Target: cellulose synthase from Burkholderiales, possibly a single domain of it.

Target sequence: MNIIGHIQAFGEKLAVVEQHARGFTRYDCVSENGEPWGTLSKILPGVKLAPGEVLIKTYSENEPFRQPLLDSGLFEDTGRRVPSGFIDLEVWRRRQ

Starting nanobody, numbered sequentially along the chain: EVQLVESGGGLVQAGGSLRLSCVASGIDIDEYINAWYRQPPGNERDWVATIAGDESFYADSVKGRFTVSRDNAKNTLYLQMNSLEPEDTATYYCWDQEERIWGQGTLVTVSS

Folding the sequences together gives this model.
């Protein structure tokens, strides 16, 4: 587990965690003591992404994460959107 | 269909030990964040422990007494509970963060 930064959401200081599955990178939020708060990313194997790009869930229960994540400087919104059912996933890029 | 099924609960004397299991189907738990929660009678569900990759995290009330682990070959999450106290009495739930699903729960009763 790799903590890449922190954000403020839901009145909590949350750690942004990077994890590597075989062939995929995912992002999650947990509290400082490790309580799960949400999965930020979606893995869709059929979608082609450039290196460092990730599909981000920004709807419903994930909506409060969107602006804090962008404000943190950890990611940039590429502007690309990918349809997934009735919603769009946003393509973001991890900043170095 | 993704399912989490807990087992191993029961009645135990204070100071005793139990090991809970959570068998996952429809998802591989070895690559994701999974957690144990518990709901004491008449109270809200409380976080107990999280496993993420090779790391584990614990609520203060259980540190040093409980250990979360997983067996990737069996797609099973474990909670080893030692030095049990009556305050540990609760229904224990397995949680998967990605799918946001709960198991059915397994009851642990710790008698004094």
């Amino acid at each position: 587990m790799n903590i890449i930064g922190h954000i403020q959401a839901f009145g909590e200081k949350l750690a942004v965690v990077e994890q590597h599955a075989r062939g995929f990178t995912r992002y999650d939020c947990v509290s400082e003591n490790g309580e799960p708060w949400g999965t930020l990313s979606k893995i869709l194997p059929g979608v082609k992404l450039a290196p460092g790009e990730v599909l981000i869930k920004t709807y419903s229960e994930n909506e409060p994460f969107r602006q804090p994540l962008l404000d943190s400087g950890l990611f940039e919104d590429t502007g690309r959107r990918v349809p997934s059912g009735f919603i769009d996933l946003e393509v973001w890029r991890r900043r170095q | 269909e993704v399912q989490l099924v807990e087992s191993g609960g029961g009645l135990v004397q204070a100071g005793g030990s139990l090991r809970l299991s959570c068998v996952a189907s429809g998802i591989d738990i070895d690559e994701y964040i999974n957690a144990w929660y518990r709901q004491p009678p008449g109270n809200e569900r409380d976080w107990v422990a999280t496993i993420a990759g090779d790391e584990s995290f614990y609520a203060d009330s259980v540190k040093g007494r409980f250990t979360v682990s997983r067996d990737n070959a069996k797609n099973t999450l474990y909670l080893q509970m030692n030095s049990l106290e009556p305050e540990d009495t609760a229904t224990y739930y397995c949680w998967d963060q990605e799918e946001r699903i709960w198991g059915q729960g397994t009851l642990v009763t710790v008698s004094s």

All structures and binding outcomes here are computed predictions, not laboratory measurements.

## Mutant 1: F57L and E98D

With F57L in CDR2 and E98D in CDR3, predicted affinity is about the same as for the starting nanobody. Leucine keeps the phenylalanine's contacts with target M1 and G34 but loses target N33. The shorter acid at 98 gives up a salt bridge to target R26, while its backbone hydrogen-bonds to target T39 and K57. Gains and losses may cancel, and the starting design remains the parent.

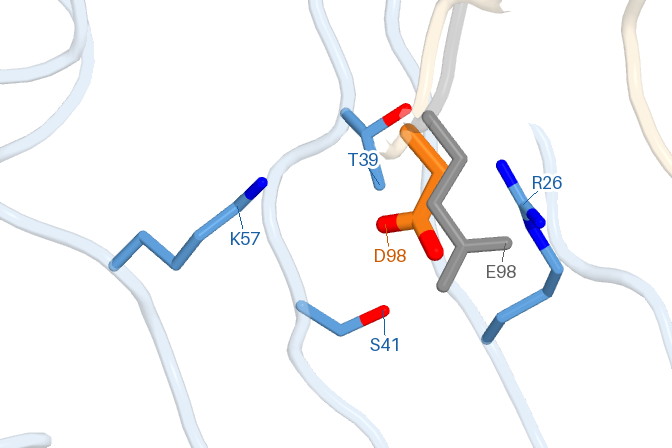
E98D near target R26, T39 and K57, with the old side chain gray, the new one orange and target residues blue. Only one of the repeated predictions is pictured each time, with dashes for its possible hydrogen bonds; only those that persist from model to model count as bonds in the text.

## Mutant 2: E31Q and A35I

The CDR1 mutations E31Q and A35I rank far lower than the parent. Originally, E31 rests against target A21 and A35 against target P36. The mutant cannot be placed reliably, so its contacts are unknown. Isoleucine may be too bulky beside the proline, though either mutation could be responsible.

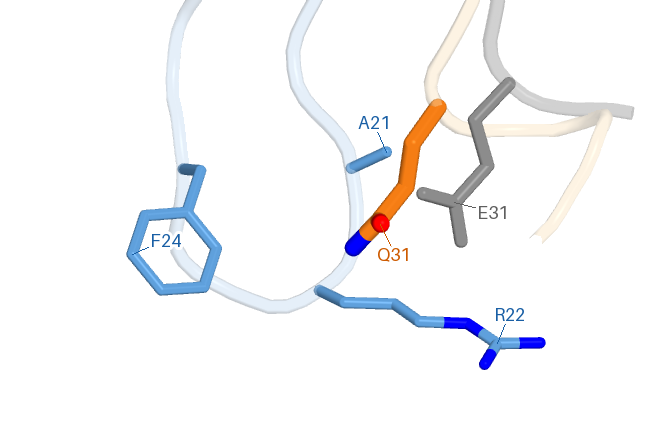
E31Q beside target A21, R22 and F24.

## Mutant 3: E55Y and R100N

Combining E55Y in CDR2 with R100N in CDR3 makes the modelled interaction much weaker. The parent's E55 only grazes target M1, whereas R100 forms a salt bridge with target E61. No dependable pose emerges, but neutral asparagine cannot supply that charge pair, which makes it the likelier cause.

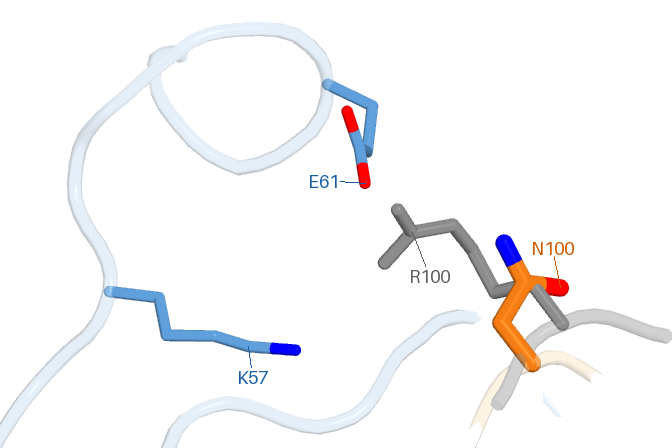
R100N with target K57 and E61.

## Mutant 4: T50D and R100V

T50D in CDR2 and R100V are predicted to destabilize the complex severely, leaving its geometry uncertain. T50 normally hydrogen-bonds to the backbone of target G34, and aspartate replaces its hydroxyl with a charge that may be costly to bury. Valine, meanwhile, cannot keep the salt bridge to target E61.

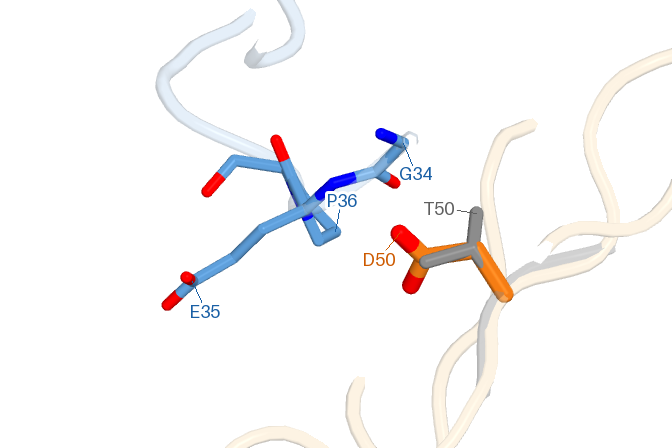
T50D laid onto the parent's pose, near target G34, E35 and P36.

## Mutant 5: F57V and R100I

Predicted affinity is far lower with F57V and R100I. The parent's F57 ring lies across target M1, N33 and G34, a span valine probably cannot cover, and isoleucine offers target E61 no positive charge. Without a trustworthy pose, both explanations are inferences from the parent.

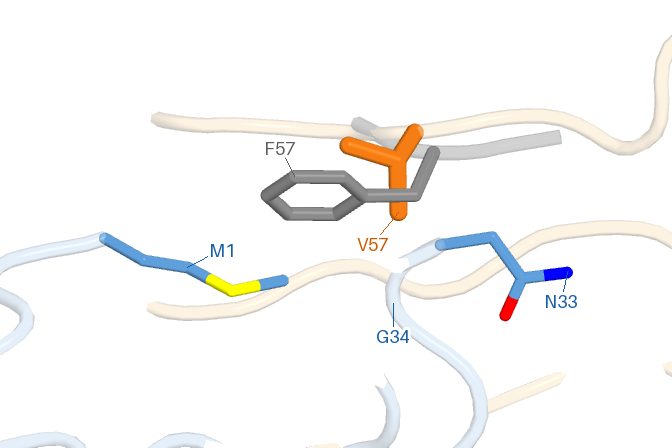
F57V beside target M1, N33 and G34.

## Mutant 6: T50S and G53R

The CDR2 pair T50S and G53R ranks lower. Serine preserves the hydrogen bond to the backbone of target G34, and the new arginine only brushes target Q19 and H20. Elsewhere, binder E55 gains contact with target M1 while binder I33 loses target P36. These small shifts do not clearly explain the decline.

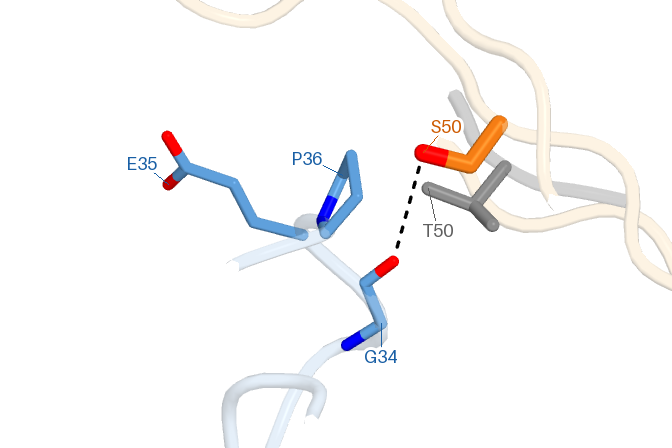
T50S with target G34, E35 and P36.

## Mutant 7: I33Y and A52V

With I33Y in CDR1 and A52V in CDR2, the modelled interaction gets much weaker. Tyrosine still touches target D28 and reaches target V17 and V30, but leaves target P36. V52 hardly engages the target, and framework Y37 loses its hydrogen bond to target E35. The large ring may fit poorly at 33 despite its new neighbours.

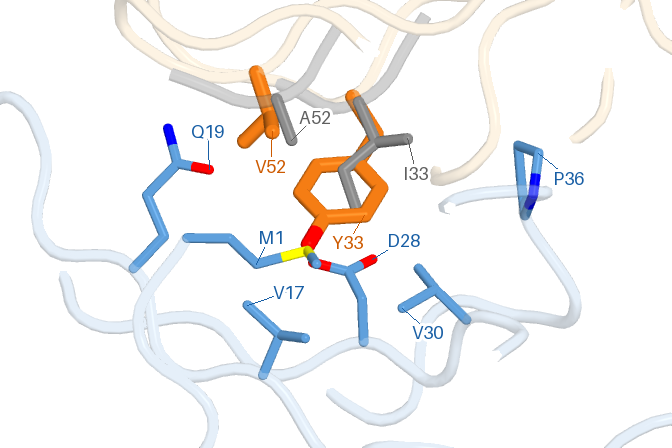
I33Y and A52V among target V17, Q19, D28, V30 and P36.

## Mutant 8: A52I and E98D

A52I together with E98D gives higher predicted affinity. Isoleucine packs against target M1 and Q19, which alanine scarcely reached. D98 trades the salt bridge with target R26 for one with target K57, and its backbone hydrogen-bonds to target T39. Binder E31 gains a backbone hydrogen bond to target R26, while binder Y37 loses its bond to target E35.

Since E98D also appeared in the neutral first mutant, better filling at 52 is a plausible cause, though neither mutation is tested alone. This mutant becomes the parent.

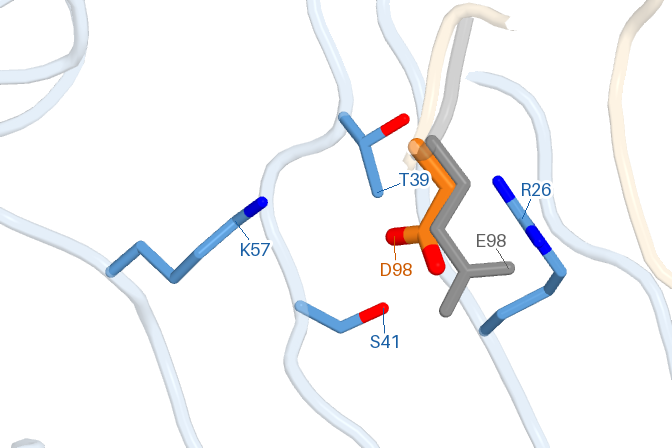
E98D near target R26, T39, S41 and K57.

## Mutant 9: Y32D and I33V

Y32D and I33V, neighbours in CDR1, are predicted to stabilize the complex. Where tyrosine simply leaned on target R26, aspartate forms a salt bridge, and the smaller valine retains contact with target D28 and P36. Binder D98 switches from target K57 to target R26, coming close to the like-charged target D28. Charge pairing around the arginine may outweigh that repulsion and the loss of binder E31's backbone bond. Both mutations are carried forward.

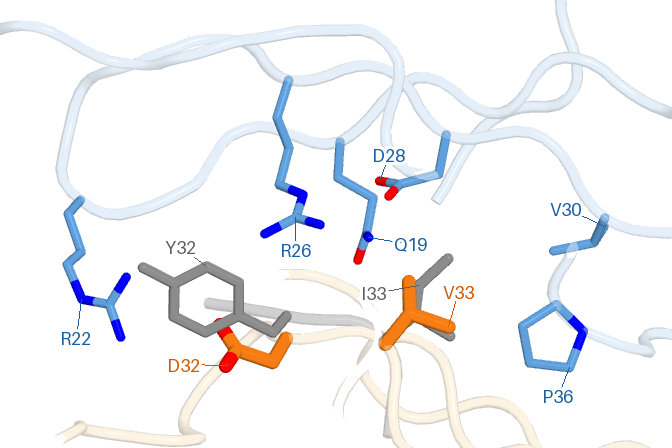
Y32D and I33V with target R26, D28 and P36.

## Mutant 10: V33T and Q97W

The mutant carrying V33T and Q97W ranks far lower and has no reliable pose. In the parent's CDR3, Q97 hydrogen-bonds to target D28 and to the backbone of target W37 and G38. Bulky tryptophan is unlikely to fit the same space, while threonine puts a polar group where valine meets target P36.

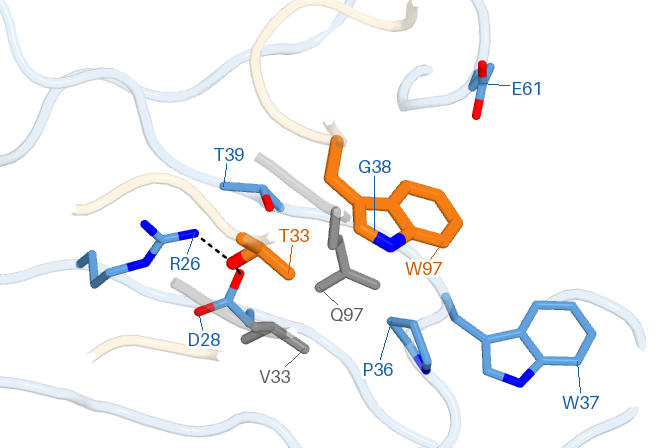
V33T and Q97W among target D28, P36, W37 and G38.

## Mutant 11: I52L and S56G

I52L and S56G in CDR2 leave predicted affinity essentially unchanged. Leucine keeps target M1 and Q19 and adds target V17, but binder V33 loses target P36 and binder E55 loses target M1. Position 56 makes no lasting contact either way. Both aliphatic side chains seem acceptable at 52, and the parent is retained.

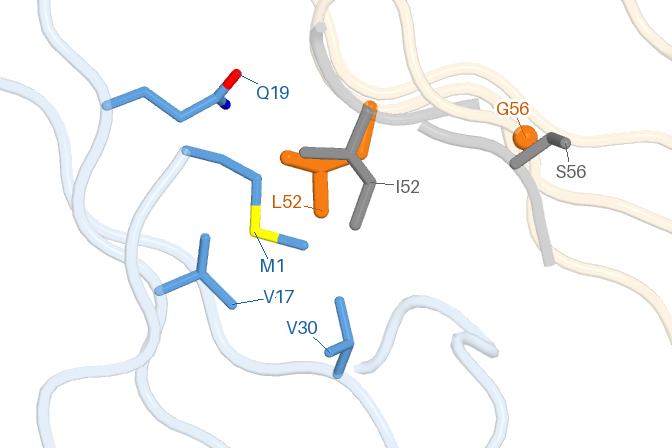
I52L and S56G, shown with target M1, V17, Q19 and V30.

## Mutant 12: D30S and E55Y

Pairing D30S in CDR1 with E55Y ranks about level with the parent, which stays. Position 30 loses its backbone hydrogen bond to target R22, and tyrosine lies against target M1 as glutamate did. Tolerance of E55Y here supports the suspicion that R100N drove the drop in mutant 3.

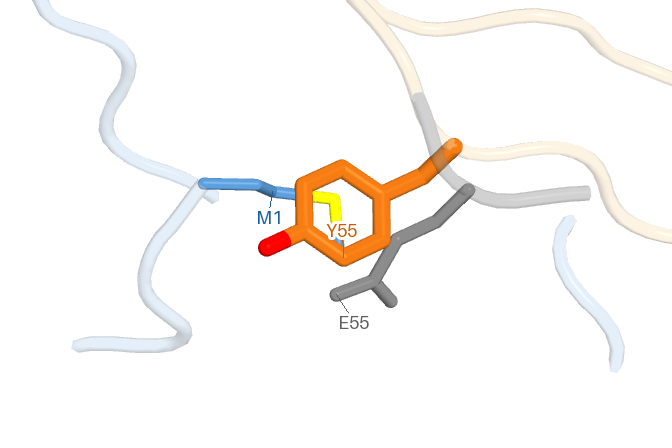
E55Y beside target M1.

## Mutant 13: T50V and W95I

Under T50V and the CDR3 mutation W95I, the modelled interaction weakens sharply, and the pose becomes uncertain. Valine resembles threonine in shape but lacks the hydroxyl for bonding to the backbone of target G34. W95 only skims target P36 in the parent, so any cost there may involve support of the nanobody's own loops.

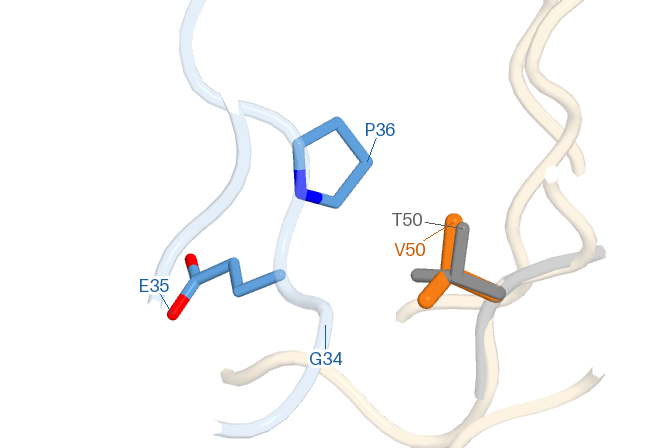
T50V superimposed on the parent's pose, with target G34, E35 and P36.

## Mutant 14: D30Y and Y58V

D30Y and the CDR2 mutation Y58V have little effect on the modelled interaction. Y30 keeps the backbone hydrogen bond to target R22 and adds packing against it, while position 58 remains at the fringe of target N33. The extra contact brings no evident net benefit, and neither mutation is kept.

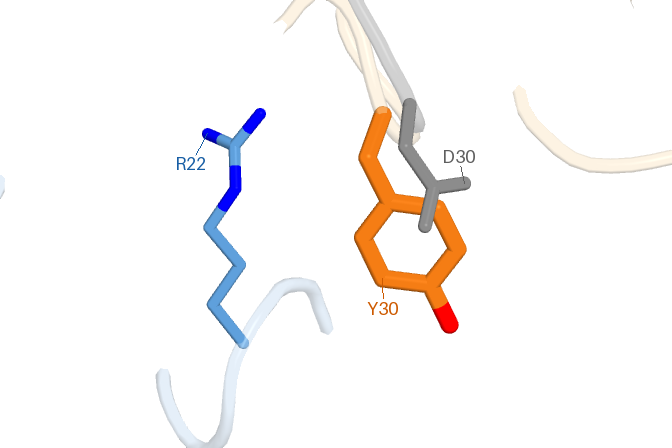
D30Y beside target R22.

## Mutant 15: V33Y and D98Y

V33Y with D98Y is predicted to destabilize the complex greatly. The mutant's contacts cannot be assigned. Removing the acid at 98 would ease repulsion from target D28 but sacrifice the salt bridge to target R26. Tyrosine at 33 again accompanies a large drop, suggesting limited room beside target D28 and P36.

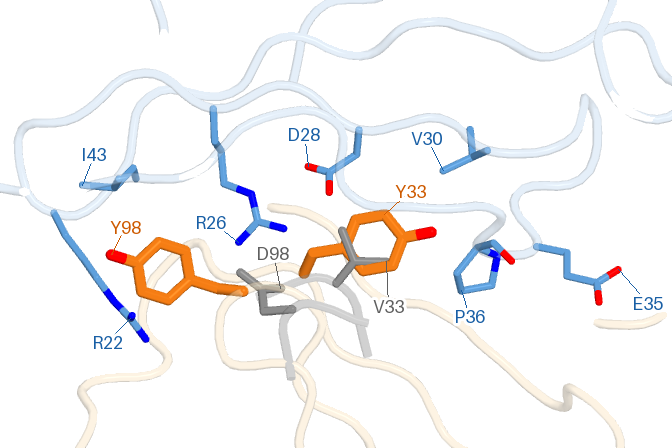
V33Y and D98Y among target R26, D28, V30 and P36.

## Mutant 16: D30W and W95G

Predicted affinity falls steeply with D30W and W95G, and no convincing pose is found. The parent's D30 bonds to target R22 through its backbone, and this position has already accepted an aromatic ring. Suspicion therefore falls on glycine at 95, which could leave a cavity near target P36 or loosen CDR3.

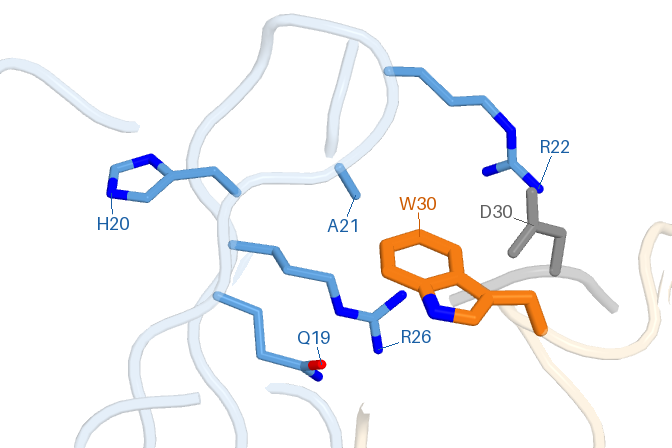
D30W placed on the parent's pose, near target A21, R22 and R26.

## Mutant 17: D30S and E31I

With D30S and E31I, the modelled interaction gets stronger. Serine hydrogen-bonds to target R22, where aspartate used its backbone. Isoleucine keeps the contact with target A21, probably a better match for that nonpolar residue, and gains a backbone hydrogen bond to target R26. Binder I52 also reaches target V30, and binder Q97 and D98 engage target T39, with D98 no longer close to target D28. The pair joins the parent.

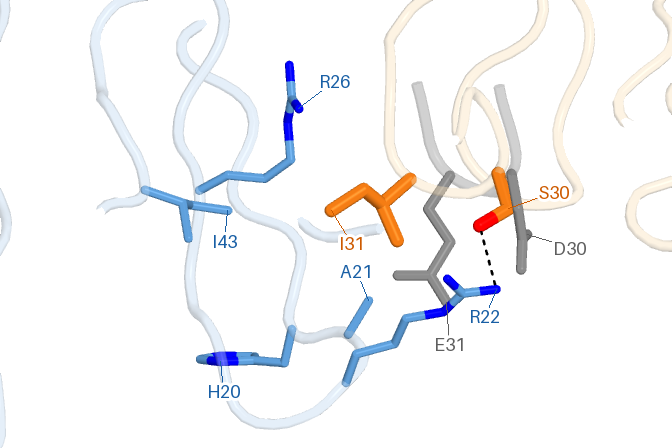
D30S and E31I with target A21, R22 and R26.

## Mutant 18: D28E and R100L

D28E in the binder's CDR1, combined with R100L, ranks lower and is not kept. The longer acid preserves a salt bridge to target R22. Leucine still touches target E61 but cannot pair with its charge, a likely cost. Binder S30 also loses its hydrogen bond to target R22, among other shifts.

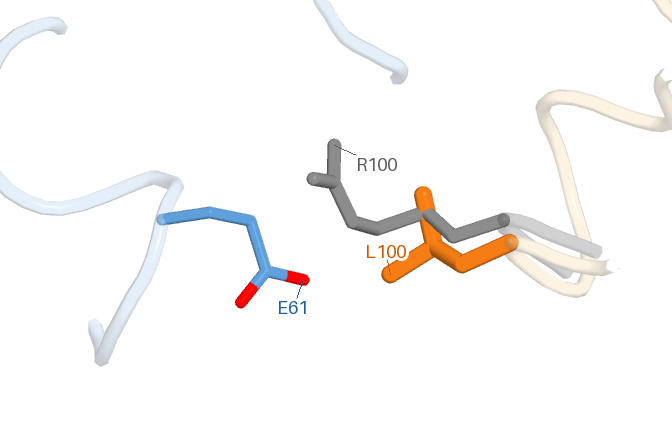
R100L beside target E61.

## Mutant 19: Q97T and R100K

After Q97T and R100K, predicted affinity is about unchanged, so the parent stands. Threonine stays against target P36, G38 and T39 but loses glutamine's hydrogen bonds. Lysine keeps the salt bridge to target E61 and adds a hydrogen bond to target N62, while binder Y37 regains target E35. These gains may offset the loss at 97.

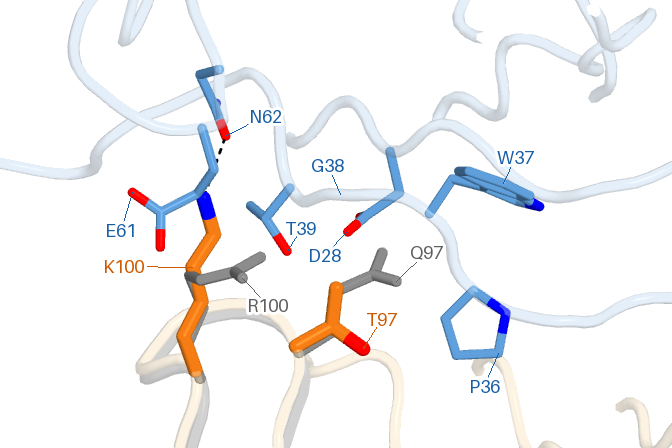
Q97T and R100K among target D28, P36, G38, E61 and N62.

## The resulting design

Mutant 17 is the best design overall and ranks far higher than the start. It carries D30S, E31I, Y32D, I33V, A52I and E98D.

Final sequence: EVQLVESGGGLVQAGGSLRLSCVASGIDISIDVNAWYRQPPGNERDWVATIIGDESFYADSVKGRFTVSRDNAKNTLYLQMNSLEPEDTATYYCWDQDERIWGQGTLVTVSS

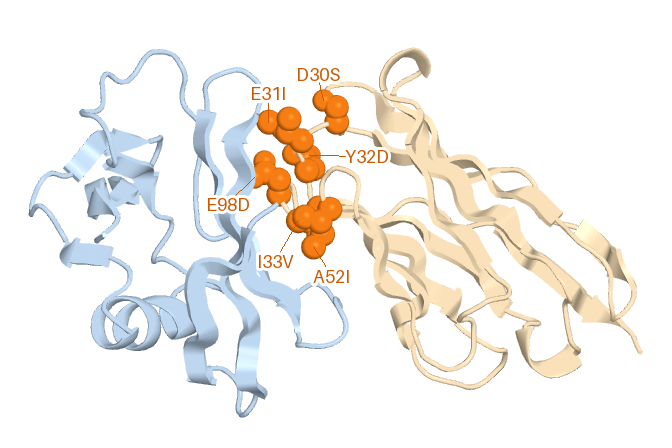
The final complex, with the target pale blue, the binder pale orange and side chains that differ from the start as orange spheres.

## What this target wants

Because mutations came in pairs, preferences at single positions are inferences. The predictions favor complementary charges: acids at binder 32 and 98 facing target R26, an acid at binder 28 facing target R22, and arginine or lysine at binder 100 facing target E61.

They also favor well-sized nonpolar side chains: isoleucine at 31 against target A21, valine at 33 against target D28 and P36, and isoleucine or leucine at 52 against target M1 and Q19. Binder W47 and F57 cover the target loop around N33 and G34, with binder A35 and W95 beside target P36. Binder S30, T50 and Q97 supply hydrogen bonds, although 30 varies readily and 97 accepts threonine alongside R100K. Binder positions 55, 56 and 58 also tolerate the changes tried.

The predictions argue against removing the positive charge at 100, replacing binder T50 or W95, or introducing tyrosine at 33, isoleucine at 35 or tryptophan at 97.